The binder covered a surface of ribosome-binding factor A (from a Marinimicrobia bacterium) made up of a lysine-bearing helix, neighboring strands and loops, and the hydrophobic face of the C-terminal helix. It was a 65-residue minibinder with two helices. All structures and outcomes here were predicted by a model, and none was measured.

Target sequence: MTISINSIKPYKRSTRLSNQIQKILCSIFIKDMLIDNAIISITKVNLSSDIKLANVHISIFTSNNTDPSEILDRIIKEKKEIKYKMGLLLNAKYVPELKFHLDTSMKSYDEINNLLKK

Starting binder: DEEEREEREERIIKVFQRLFRREARQYRRAFLRSGKDSGSGEAELAEDLAALARRFSRFLRAALQ

The two are predicted to dock like this:
Amino acid sequence: MTISINSIKPYKRSTRLSNQIQKILCSIFIKDMLIDNAIISITKVNLSSDIKLANVHISIFTSNNTDPSEILDRIIKEKKEIKYKMGLLLNAKYVPELKFHLDTSMKSYDEINNLLKK
Amino acid sequence: DEEEREEREERIIKVFQRLFRREARQYRRAFLRSGKDSGSGEAELAEDLAALARRFSRFLRAALQ
Repeated sequence: MTISINSIKPYKRSTRLSNQIQKILCSIFIKDMLIDNAIISITKVNLSSDIKLANVHISIFTSNNTDPSEILDRIIKEKKEIKYKMGLLLNAKYVPELKFHLDTSMKSYDEINNLLKK
Repeated sequence: DEEEREEREERIIKVFQRLFRREARQYRRAFLRSGKDSGSGEAELAEDLAALARRFSRFLRAALQ
């Protein structure tokens, strides 16, 4: 092995679990969320060290000047259903709680908004 | 002005296609990193990417109206 110990974090169950959560949540947002006027992207999933909480960072693009925070609020209102569906697919002893955070760093959304103006 | 409208719509379509490719790549990466070992995972991935494409197409049509 030629990889520096300082640059390697041990592979942890939490890293694998966070990848599984990201895939499952992406799938739910693609197939099960009935929000037709928005594109929802999961940019990052961070698990707490005790694996009881998943911080899900979401980027949202909307087509009709809807505030992305309104879409986030709809996702938050459906949190229990999202967690339930995730729990069915996760196949783990514990299903972490979900906390959603808006990620506003995507600049290509600004480009689309400018093009949609008259 | 028909030319200007068509040129603007073409630019919108190209940006949406770029966004779709980025989202599809991100989903594929998350899918592969999830640790799925089953050969049936390829079919699931293809179906999910098709669903993503349909969502982008619907969004694009709405944005161009």

Mutations always refer to the binder. Each trial was compared with the baseline, the best design up to that point.

## Trial 1: A30T

A30, in the first helix, rested against target Q22 and K23. The mutant ranked better and became the baseline. Threonine kept both neighbors, and its slightly larger side chain may have filled the space more snugly, although binder Q26 and S34 lost hydrogen bonds to the target.

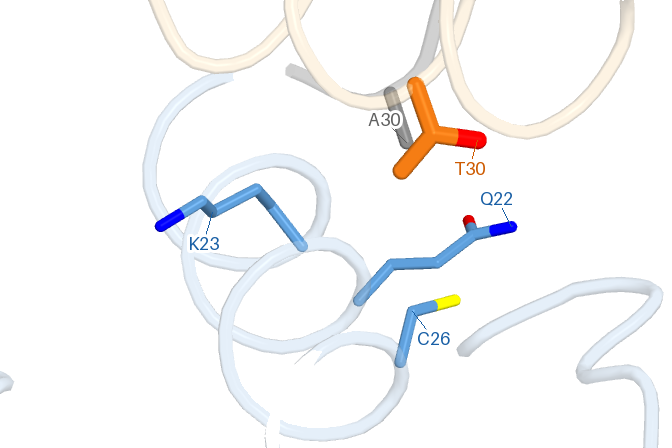
A30T beside target Q22, K23 and C26, with the old side chain gray, the new one orange and target residues blue. Each close-up shows one of several predicted models, with close polar atoms joined by dashes; the text counts only contacts that most of the models share.

## Trial 2: S34A

One turn along, S34 touched target Q20 and K23. Predicted affinity was higher with alanine, so it was carried forward. A34 touched only K23. With serine's hydrogen bond already gone, a small nonpolar residue that favors helices probably suited the spot.

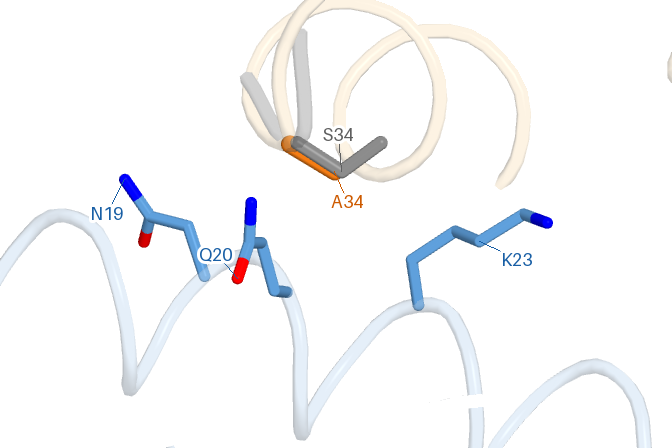
S34A with target N19, Q20 and K23.

## Trial 3: D48L

D48, in the second helix, formed a salt bridge with target K31. The mutant ranked far worse. Leucine reached target S27, I30 and K31, and binder E47 took over the salt bridge, but neither apparently made up for losing the acid at 48.

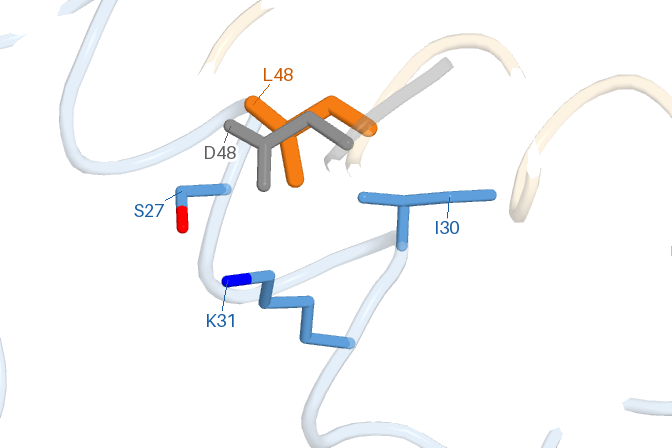
D48L with target S27, I30 and K31.

## Trial 4: R33E/D48L

R33 lay against target N19, and D48 paired with target K31. Together the mutations underperformed badly in silico. E33 still touched N19, and L48 sat as in trial 3. Since D48L alone had also caused a large drop, this said little about R33E.

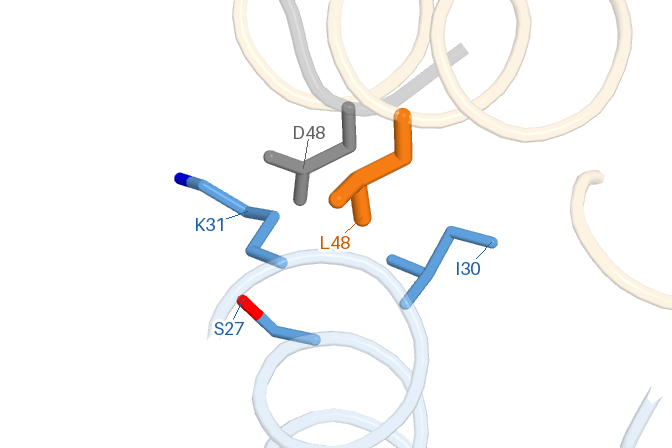
D48L from the double mutant, with target S27, I30 and K31.

## Trial 5: R55L

R55, in the second helix, touched target I30 and hydrogen-bonded to the backbone of target F29, I30, M33 and I35. Leucine was expected to hurt binding. It met target I39 but could not donate side-chain hydrogen bonds, the likely cause of the drop.

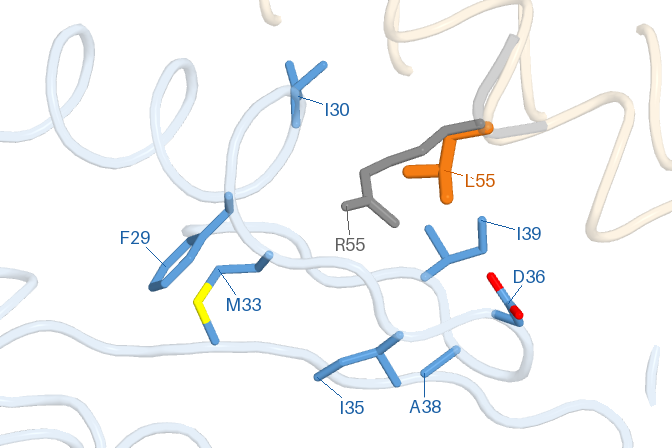
R55L with target F29, I30, M33, I35 and I39.

## Trial 6: T30E

T30 sat against target Q22 and K23. With glutamate, predicted affinity was much lower. E30 kept those neighbors without forming a salt bridge to K23, and binder R55 lost some backbone hydrogen bonds. A long, charged side chain may have fitted poorly here.

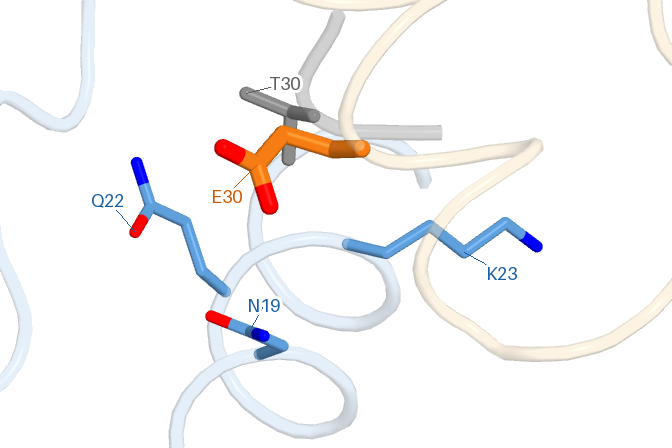
T30E with target N19, Q22 and K23.

## Trial 7: Q26R

Q26, in the first helix, only grazed target I42. Arginine left the ranking essentially unchanged, and the baseline stayed. R26 brushed target I42, T43 and M106, apparently too lightly to matter.

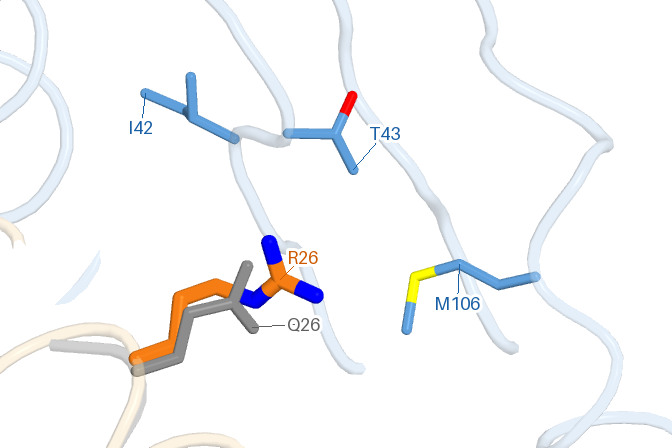
Q26R with target I42, T43 and M106.

## Trial 8: F31Y

F31 leaned on target K23. The tyrosine version ranked worse. Its ring still met K23, and binder D48 gained a hydrogen bond to target S27, so the contacts did not explain the loss.

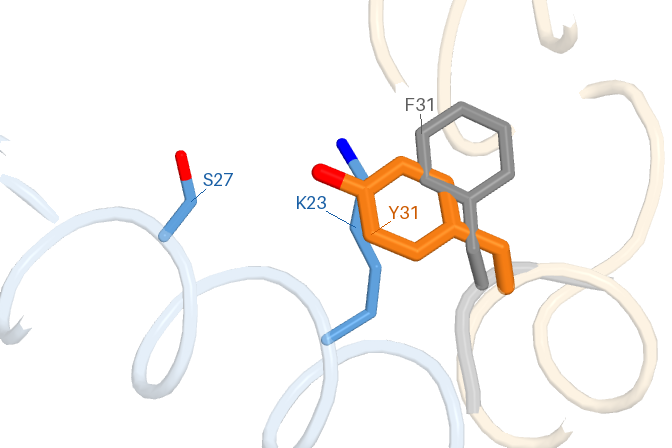
F31Y with target K23 and S27.

## Trial 9: D48R/R58E

Both residues formed salt bridges, D48 with target K31 and R58 with target D36. Reversing their charges ranked far worse. The model could not place the binder reliably, so no new contacts could be read. Repulsion between like charges was plausible at either site.

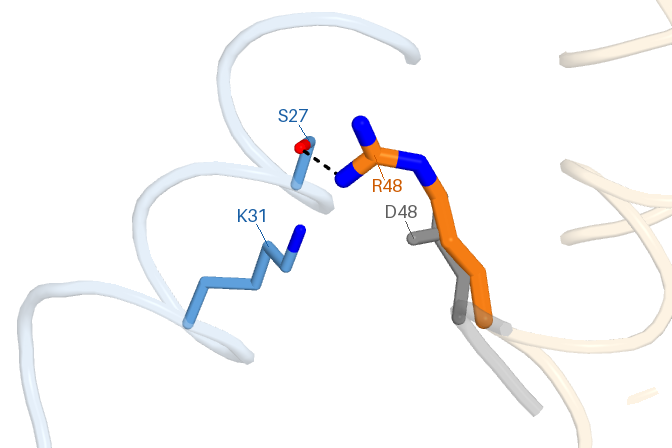
D48R from the double mutant, with target S27 and K31.

## Trial 10: I12F/L52Y

I12 contacted L116 in the target's C-terminal helix, while L52 contacted target I30. This pair was expected to hurt binding considerably. F12 reached target I112 and L116, and Y52 stayed on I30, but binder F16 lost I112 and R8 lost its hydrogen bond to the L116 backbone. Either ring may have crowded its neighbors.

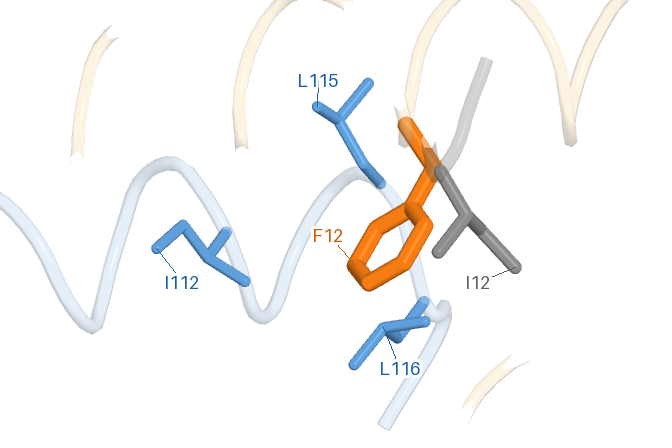
I12F with target I112, L115 and L116.

## Trial 11: Q26M/T30A

Q26 skimmed target I42, and T30 lay against target Q22 and K23. The combination underperformed the baseline in silico. M26 made only glancing contact with target S41, I42 and T43, while A30 kept threonine's neighbors. Undoing trial 1 was a plausible cause, though Q26M was never tested alone.

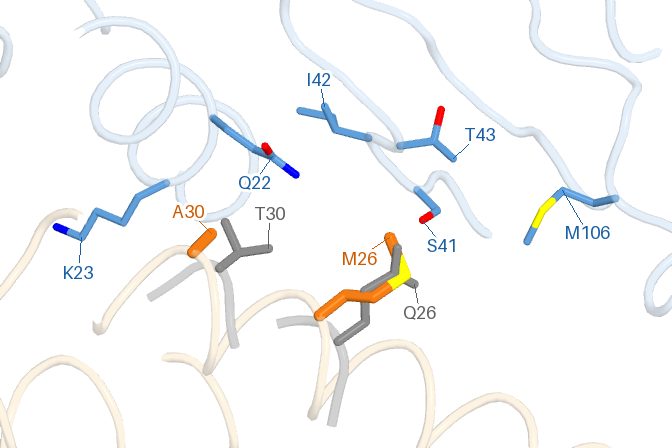
Q26M/T30A with target Q22, K23, S41, I42, T43 and M106.

## Trial 12: F59E

F59, late in the second helix, spread across target N37, A38, I39, F61, T62 and S63. Predicted affinity was about the same with glutamate, which was not kept. E59 retained I39 and hydrogen-bonded to S63, while binder F16 reached target F61. These gains may have offset the missing ring.

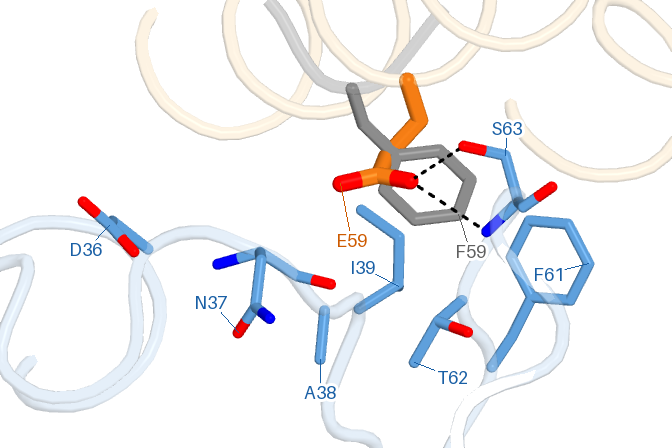
F59E with target N37, A38, I39, F61, T62 and S63.

## Trial 13: R18F

R18, in the first helix, formed a salt bridge with target E111. The mutant ranked level with the baseline and was set aside. F18 found no lasting partner on the target, suggesting that this salt bridge contributed little.

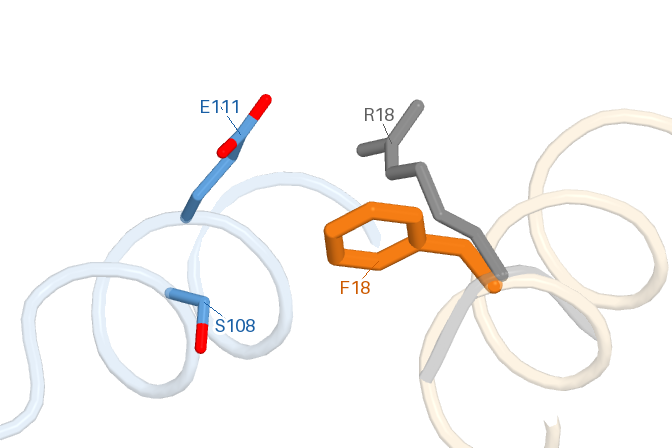
R18F with target S108 and E111.

## Trial 14: Y27L/R55D

Y27 lay across target C26 and I30, and R55 bonded to the target backbone between F29 and I35. Predicted affinity fell sharply. L27 kept only I30, and D55 scarcely reached I30 and made none of arginine's hydrogen bonds. That echoed trial 5, although the smaller residue at 27 could also have contributed.

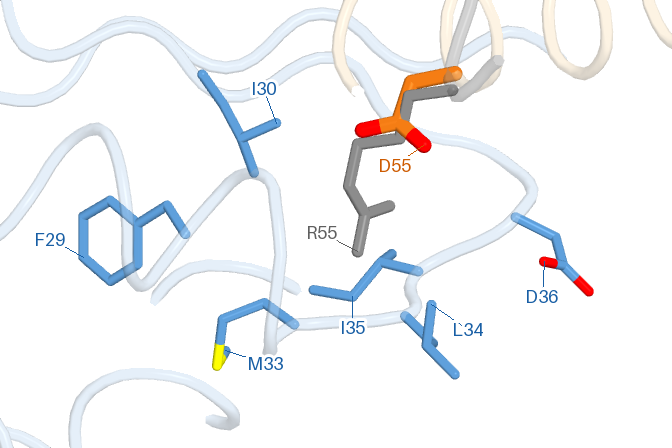
R55D with target F29, I30, M33 and I35.

## Trial 15: E44V

E44, in the second helix, formed a salt bridge with target K23. Valine ranked worse. It had no consistent contact with the target, so the lost charge pair was the likely reason.

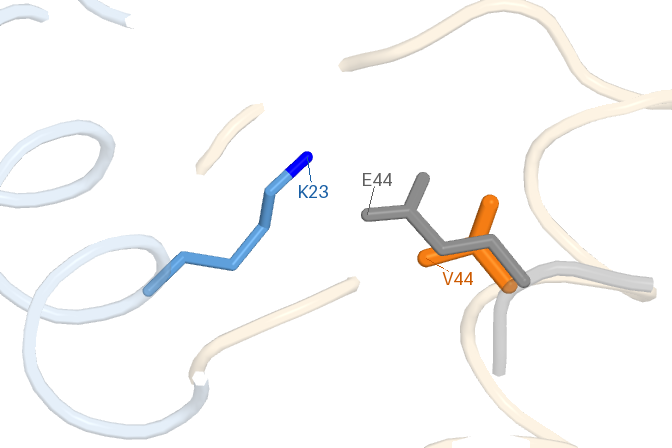
E44V with target K23.

## Trial 16: R11M

R11, early in the first helix, made marginal contact with target L115. Methionine neither outperformed nor underperformed in silico, and was not adopted. It settled against L115, but binder R8 lost its hydrogen bond to the target L116 backbone, perhaps cancelling any gain.

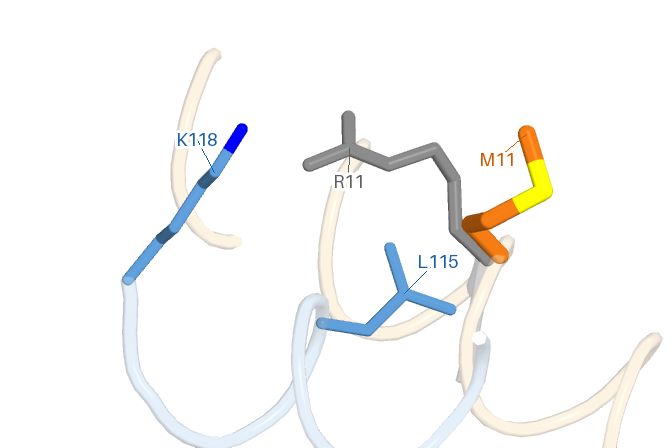
R11M with target L115 and K118.

## Trial 17: A34M/A63L

A34 touched target K23, and A63, near the binder's C-terminus, just reached target S63. Enlarging both ranked far worse. M34 met target Q20 instead of K23, L63 contacted target S63 and L116, and binder T30 lost target Q22. Added bulk at either site may have shifted the helices.

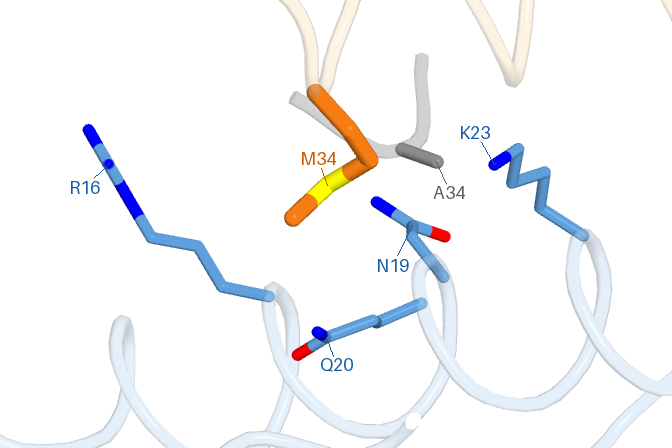
A34M with target R16, N19, Q20 and K23.

## Trial 18: R55K/F56Y

R55 bonded to the backbone of target F29, I30, M33 and I35, while F56 rested on target I39. The pair outperformed the baseline in silico and was kept. K55 hydrogen-bonded to the backbone of target F29 and I40, and both new residues touched I39. Elsewhere, binder R11 replaced R18 as the partner of target E111. Lysine may have combined hydrogen bonding with a better fit against the strand, but neither mutation was tested alone.

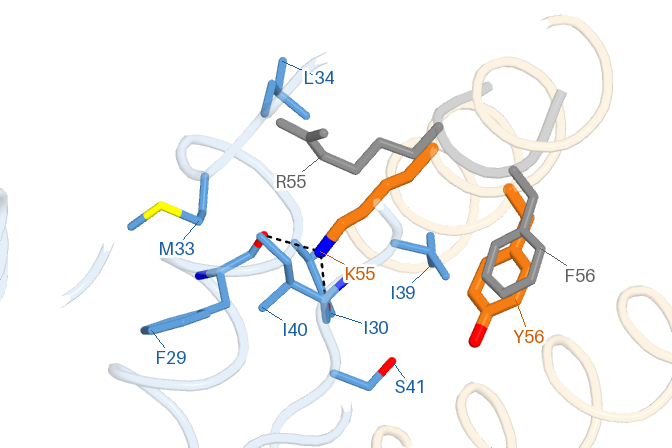
R55K/F56Y with target F29, I30, M33, I39, I40 and S41.

## The final design

The best design overall carried A30T/S34A/R55K/F56Y. It ranked far better than the start, and its interface was predicted with confidence.

Final binder: DEEEREEREERIIKVFQRLFRREARQYRRTFLRAGKDSGSGEAELAEDLAALARKYSRFLRAALQ

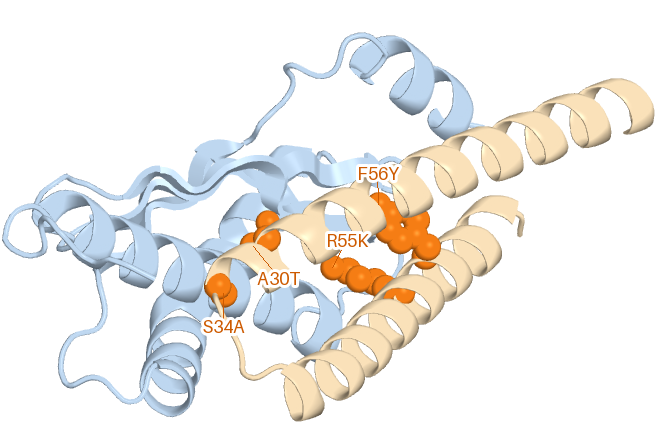
The final complex, with the target pale blue, the binder pale orange and side chains that differ from the start as orange spheres.

## What the target wants

The predictions favored acids at binder positions 44 and 48, facing target K23 and K31, and a long, basic hydrogen-bond donor at 55 to reach the target backbone around F29. Against the target helix bearing Q22 and K23, they preferred threonine at 30, phenylalanine at 31 and alanine at 34.

Nonpolar contacts filled out the modelled interface: binder Y27 and L52 on target I30, Y56 on target I39, and I12, V15 and F16 on the patch formed by target I112, L115 and L116. Binder R58 paired with target D36, though it was never varied alone. Positions 11, 18, 26 and 59 each tolerated a very different side chain.

The predictions argued against replacing the charges at 44, 48 or 55 with hydrophobic residues, and against glutamate at 30 or tyrosine at 31. Extra bulk at 12 and 52, or at 34 and 63, also fared badly, though only tested in pairs.